# Fitting a nanobody to PilH, side chain by side chain

The target is PilH, a probable type IV pilus response regulatory protein from Gammaproteobacteria.

Target sequence: MARILLIEDSPTDRAVFTQWLQKAGYEVLAVDNAEDGLKLAREQLPNLILMDVVLPGMSGFQATRALSRDEATRHIPVLIISTKNMEADRVWGMRQGATDYIVKPPREDELIARVNQLVG

Starting nanobody: EVQLVESGGRLVRTGGSLRLSCAASGFTSSIYVMGWFRQAPGKEREVVAAIDTDGDDTWHADFVKGRFTISRDNAKNTVYLQMNSLKPEDTAVYYCAAFVFYRRGTANVLEDYWGQGTQVTVSS

The two are predicted to dock like this:
């Protein structure tokens, strides 16, 4: 069973995304801030990280960069999910080491298809 | 014993309105998010709407935006789904769900609880 780390501070987004992923057969670990997410990524070595950008404290862009620079976690694909919908935001996320970028709100089929490809 | 009890499902005409309610009882942990899901015959269960504990964070599926509204009575641990401009395509069993997040070390782990469902039928 593949394990997904979800880093998301919105309660309803966190619940909905978790429900979708669990229905698709994934184990989900969720945190509401990037600092806990970085720690959990090292400890649990998930198969994929779903990263919101707008987070309290450290941003998802900063967290993505930190993951890409850490030898223990840089192999883990990062899918950014964000309300930030400008091309410059996508380019910046990819420069931080993200593997892919989805603009919120995603459709269920869109999110699960992208996750399947990245875990795959 | 943990229970989610839906009520309010019935037969209504196209264009009509209906209000579903869901009462939660028996939870020893705080319910973090409650929501409404629906399942039509031969289809997968799909999320309709969700609301957090304070009512500040809500989520509505695109296919119901503008027609359905989730709301919450915090004093009664009860959520509502106001359904307006009903269409035959809205015919389904509607399920209430409660999501409890438990902290396990650093992570939050989701446990979900489901009601028995209430039938909504929208006639032509």
């Amino acid at each position: 069973m593949a394990r997904i780390l979800l880093i998301e501070d919105s309660p309803t987004d966190r619940a909905v995304f978790t429900q979708w992923l669990q229905k698709a057969g994934y184990e989900v670990l969720a945190v509401d801030n990037a600092e806990d997410g970085l720690k959990l990524a090292r400890e649990q070595l998930p198969n994929l990280i779903l990263m919101d950008v707008v987070l309290p404290g450290m941003s998802g862009f900063q967290a993505t960069r930190a993951l890409s620079r850490d030898e223990a976690t840089r192999h883990i694909p990062v899918l950014i999910i964000s309300t930030k919908n400008m091309e410059a935001d996508r380019v910046w996320g990819m420069r931080q080491g993200a593997t892919d970028y989805i603009v919120k709100p995603p459709r269920e089929d869109e999110l699960i298809a992208r996750v399947n490809q990245l875990v795959g | 014993e943990v229970q989610l009890v839906e009520s309010g499902g019935r037969l209504v005409r196209t264009g009509g309105s209906l209000r579903l309610s869901c009462a939660a009882s028996g939870f020893t942990s705080s319910i973090y998010v409650m929501g409404w899901f629906r399942q039509a015959p031969g289809k997968e269960r799909e999320v309709v709407a969700a609301i957090d504990t304070d009512g500040d964070d809500t989520w509505h599926a695109d296919f119901v935006k503008g027609r359905f509204t989730i709301s919450r009575d915090n004093a009664k641990n009860t959520v509502y789904l106001q359904m307006n401009s009903l269409k035959p395509e809205d015919t389904a069993v509607y399920y209430c769900a409660a999501f409890v997040f438990y902290r396990r070390g650093t992570a939050n782990v989701l446990e979900d609880y489901w009601g028995q469902g209430t039938q909504v039928t929208v006639s032509s």

The site centers on the PilH helix running from Pro11 to Lys23. The nanobody's CDR1 and CDR2 loops meet its beginning, framework residues lie farther along, and CDR3 reaches across to a target strand carrying Leu29 and Ala30. Numbering is sequential along each chain.

Every structure and outcome here reflects a prediction model's view of the interface, and none is a laboratory measurement. Each candidate is made from the running best, initially the starting nanobody, and compared with it.

## 1. Asp52Lys, Asp57Gln and Phe99Tyr

In CDR2, Asp52 rests against target Pro11, while Asp57 hydrogen-bonds to target Ser10 and Thr12. In CDR3, Phe99 covers target Ala15 and Gln19.

The candidate ranks far worse, with no reliable binding geometry. Acidic side chains often suit the exposed backbone amides where a helix begins, so losing both aspartates may matter, but no substitution is isolated.

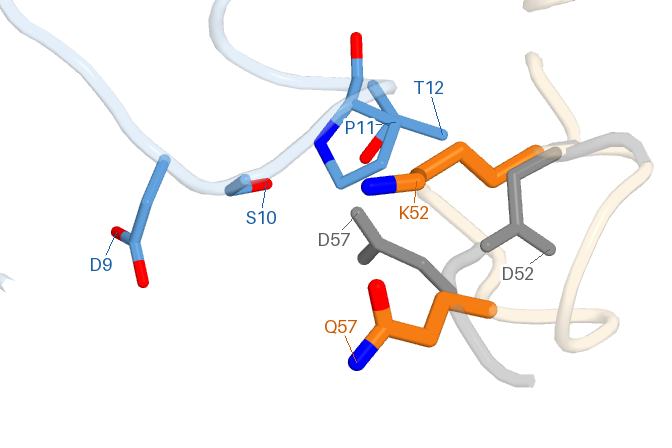
Asp57Gln and Asp52Lys laid onto the earlier pose near target Ser10, Pro11 and Thr12, with old side chains gray, new ones orange and target residues blue. Only one of the repeated predictions is pictured each time, with dashes for its possible hydrogen bonds; the text goes by what most predictions agree on, which may be fewer bonds.

## 2. Thr58Gly

Thr58, in CDR2, only grazes target Thr12.

The calculation strongly disfavors glycine and cannot place the nanobody confidently. So faint a contact does not explain this; threonine's branched side chain may help hold its neighbors Asp57 and Trp59 in position.

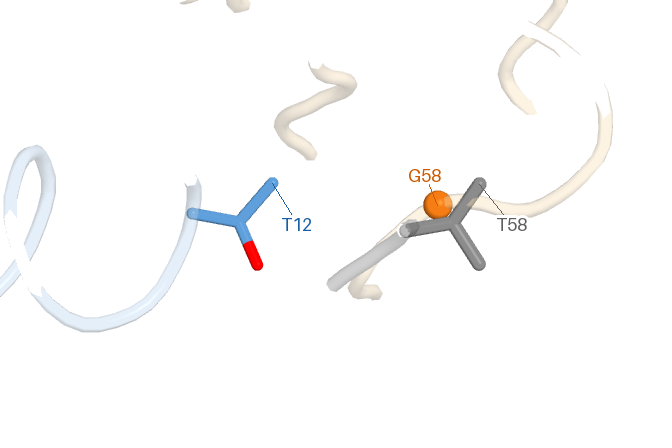
Thr58Gly laid onto the earlier pose beside target Thr12.

## 3. Asp52Ile, Ala107Ser and Asn108Thr

Asp52 touches target Pro11. In CDR3, Ala107 meets target Leu29, and Asn108 forms a backbone-to-backbone hydrogen bond with target Ala30.

Together the substitutions are expected to hurt badly, leaving the pose uncertain. Either the lost charge or a disturbed backbone pairing could be responsible.

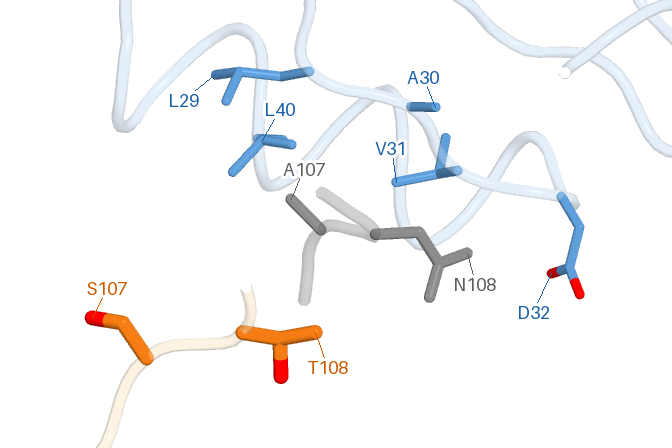
Asn108Thr and Ala107Ser on the earlier pose, near target Leu29, Ala30 and Leu40.

## 4. Tyr32Leu, Val33Tyr and Trp59Arg

In CDR1, Tyr32 contacts target Pro11 and hydrogen-bonds to Arg14, while Val33 nestles among target Pro11, Thr12 and Ala15. CDR2's Trp59 leans on target Trp20.

This combination ranks far worse and yields no dependable complex. Crowding at position 33 is plausible, as is a poor match between arginine and a nonpolar patch.

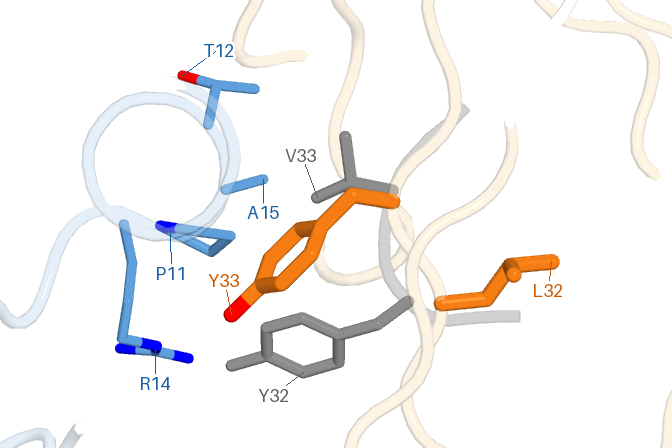
Val33Tyr and Tyr32Leu on the earlier pose, with target Pro11, Thr12, Arg14 and Ala15.

## 5. Val33Glu

Here Val33, which sits against target Pro11, Thr12 and Ala15, changes alone.

Glutamate is heavily disfavored, and no clear pose emerges. The spot probably needs a compact, nonpolar side chain, and glutamate is both longer and charged.

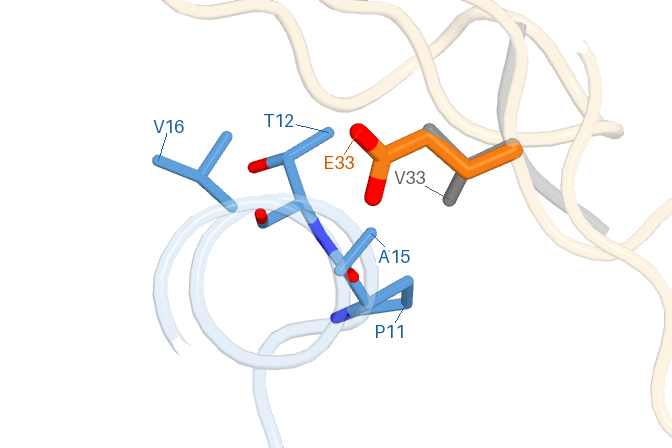
Val33Glu on the earlier pose, among target Pro11, Thr12, Ala15 and Val16.

## 6. Asp57Trp, Phe101Ala and Asn108Phe

Asp57 hydrogen-bonds to target Ser10 and Thr12, including the latter's backbone. CDR3's Phe101 has no consistent partner, and Asn108 pairs with target Ala30.

The candidate ranks far worse, without a trustworthy placement. Tryptophan cannot accept hydrogen bonds as aspartate does, making it a reasonable suspect, though the other substitutions may contribute.

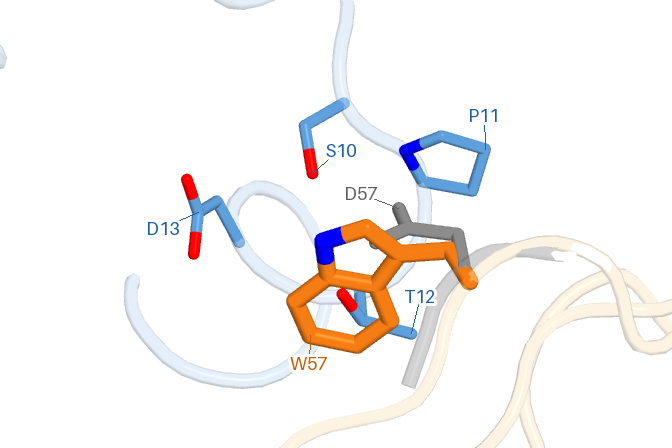
Asp57Trp on the earlier pose, beside target Ser10 through Asp13.

## 7. Asp52Glu

Asp52, against target Pro11, grows by one methylene group and keeps its charge.

The calculation favors this candidate, which becomes the running best. Glu52 still meets Pro11, and binder Phe101 gains contact with target Ala30. Extra reach may seat the acid more comfortably near the start of the helix, although the unchanged local contact offers no clear explanation.

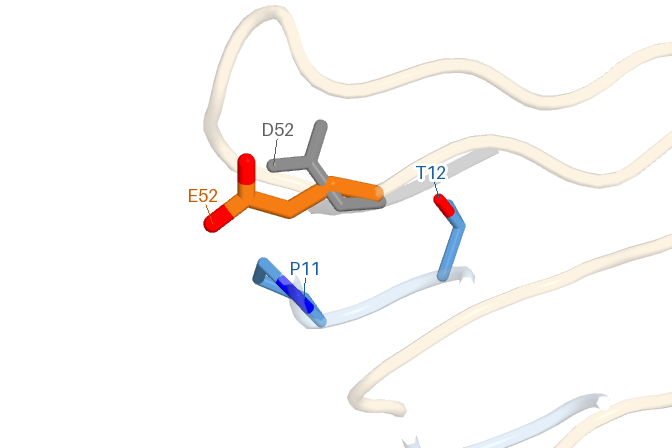
Asp52Glu beside target Pro11 and Thr12.

## 8. Thr106Leu, Ala107Gly and Asn108Leu

In the running best, Thr106 hydrogen-bonds to target Glu43, Ala107 touches target Leu29, and Asn108 bonds to the backbone of target Ala30.

The trio ranks better and is carried forward. Leu106 lies against target Lys39 and Leu40, while Gly107 only skims the surface. Leu108 keeps the backbone pairing and contacts target Arg14 and Ala30. Elsewhere, binder Phe101 picks up target Ala15, and binder Tyr32 lets go of Pro11 and Arg14.

Nonpolar packing, which the long stems of lysine and arginine can support, may outweigh the lost hydrogen bonds. The credit belongs to the group.

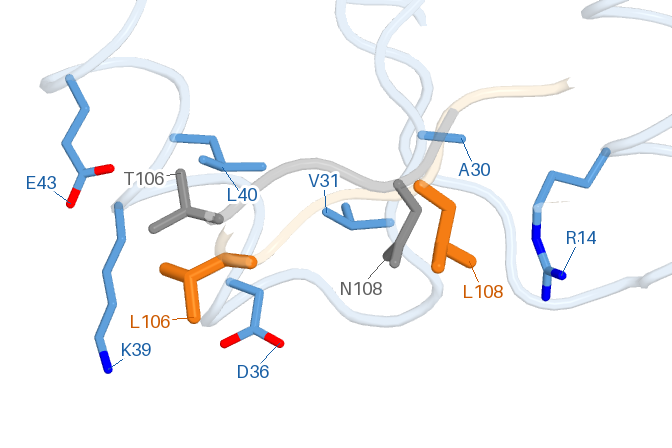
Asn108Leu and Thr106Leu with target Arg14, Ala30, Lys39, Leu40 and Glu43.

## 9. Phe99Asn

Phe99 lies across target Ala15 and Gln19.

Asparagine is expected to hurt greatly, and the model finds no convincing arrangement. A small polar amide probably cannot replace the ring's broad cover of the helix.

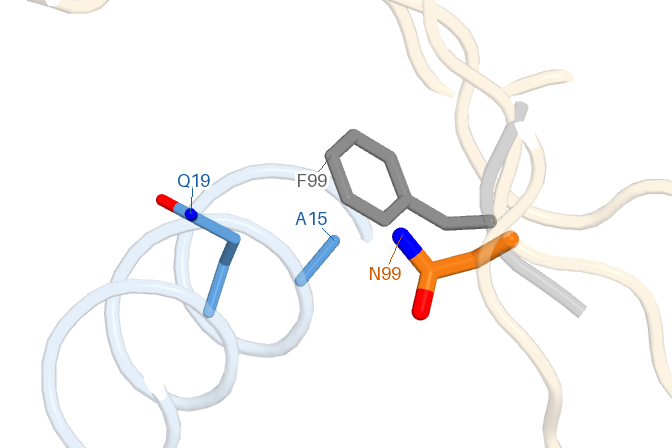
Phe99Asn on the earlier pose, facing target Ala15 and Gln19.

## 10. Val109Ile

Val109, in CDR3, brushes target Val28 and Leu29.

The candidate ranks about the same, so valine stays. Isoleucine makes equally faint contact, suggesting that its extra carbon finds little to engage.

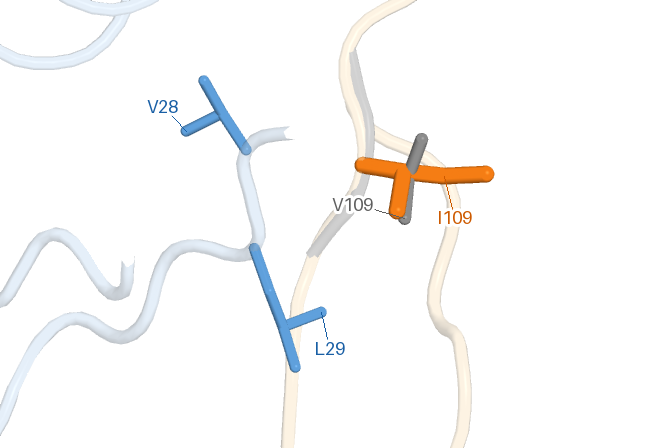
Val109Ile near target Val28 and Leu29.

## 11. Glu52Arg, Thr58Ser and Phe101Met

Glu52 meets target Pro11, Thr58 grazes target Thr12, and Phe101 now rests on target Arg14 and Ala15.

The set is strongly disfavored, with no credible pose. Reversing the charge at 52 or losing the branch at 58 could each be costly, but their effects cannot be separated from methionine's here.

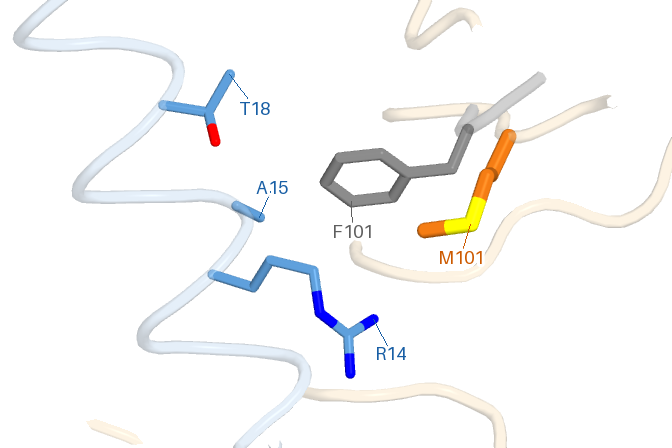
Phe101Met on the earlier pose, near target Arg14, Ala15 and Thr18.

## 12. Leu108Tyr

Leu108 contacts target Arg14 and Ala30 and pairs with the latter's backbone.

The calculation is essentially indifferent, and leucine remains. Tyrosine loses the packing but retains the backbone hydrogen bond, which may be this position's more important job.

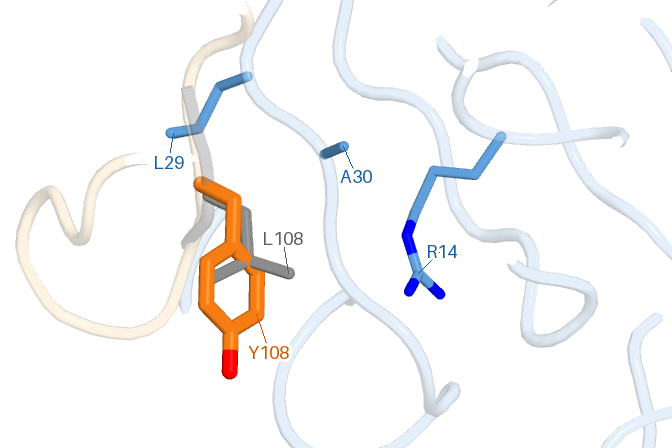
Leu108Tyr with target Arg14, Leu29 and Ala30.

## 13. Trp59Met, Phe101Met and Val109Ile

Trp59 touches target Trp20, Phe101 covers target Arg14 and Ala15, and Val109 skims target Val28 and Leu29.

This candidate ranks roughly level and is not kept. Met59 shifts to target Thr12 and Val16, Met101 has no lasting contact, and Ile109 stays peripheral. Binder Tyr32 regains target Pro11, and binder Leu110 reaches target Ala15. Gains may offset losses; neither replaced ring appears indispensable in this combination.

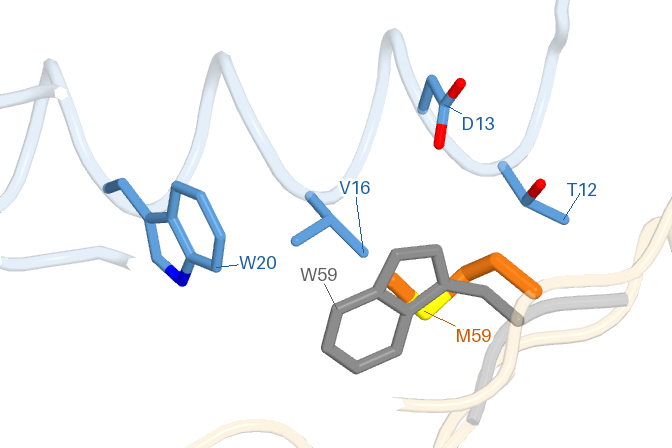
Trp59Met among target Thr12, Asp13, Val16 and Trp20.

## 14. Val33Tyr

Val33 still sits against target Pro11, Thr12 and Ala15, and tyrosine is now tried alone.

It ranks far worse, leaving the complex poorly defined. Taken with the glutamate result, this suggests a tight space that suits valine's small size.

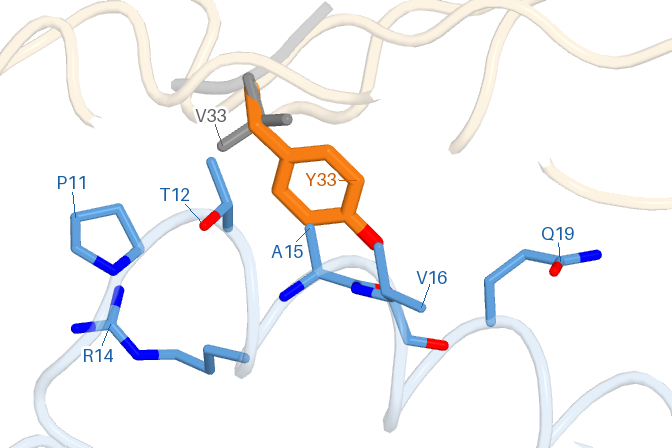
Val33Tyr on the earlier pose, near target Pro11, Thr12, Ala15 and Val16.

## 15. Asp112Ser

Asp112, in CDR3, makes only glancing contact with target Gln19.

Serine is expected to help and is kept. It has no steady target partner itself, but binder Glu44 gains a salt bridge to target Lys23, and binder Leu110 gains a backbone hydrogen bond to target Gln22. The benefit seems indirect, perhaps from a small adjustment in how the nanobody sits.

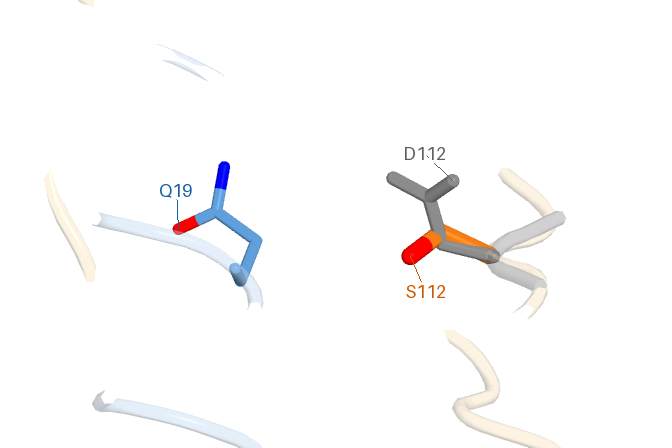
Asp112Ser near target Gln19.

## The overall best and what PilH wants

Candidate 15 is the overall best, carrying Asp52Glu, Thr106Leu, Ala107Gly, Asn108Leu and Asp112Ser. It ranks far better than the start, with a confidently predicted interface.

Final nanobody: EVQLVESGGRLVRTGGSLRLSCAASGFTSSIYVMGWFRQAPGKEREVVAAIETDGDDTWHADFVKGRFTISRDNAKNTVYLQMNSLKPEDTAVYYCAAFVFYRRGLGLVLESYWGQGTQVTVSS

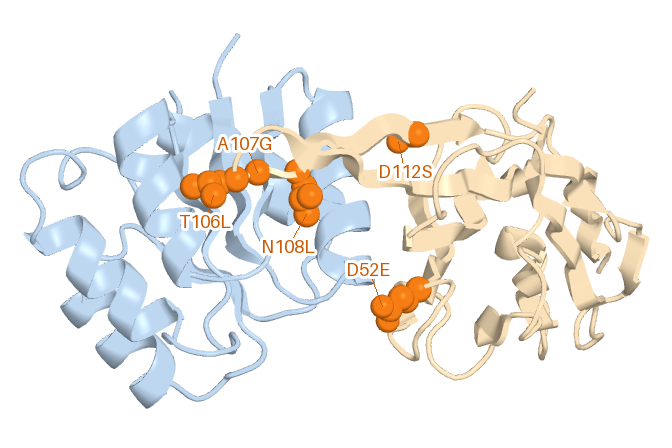
The whole final complex, with the target pale blue, the binder pale orange and side chains that differ from the start as orange spheres.

At the start of the target helix, the predictions favor a compact binder Val33 and acidic side chains: Glu52 beside target Pro11, and Asp57 bonding to target Ser10 and Thr12, though Asp57 is never changed alone. Along the helix they favor nonpolar cover from binder Phe99, accompanied by Phe37, Val47, Trp59, Phe101 and Leu110, with Glu44 meeting target Lys23.

Beside the helix, they favor the binder's Leu106, Gly107 and Leu108 as a group, with the backbone bond to target Ala30 intact, and serine over aspartate at 112. The clearest things to avoid in the binder are bulk or charge at 33, glycine at 58 and a small polar residue at 99. Removing the acid at 52 or 57 also looks risky, as every combination that does so is strongly disfavored.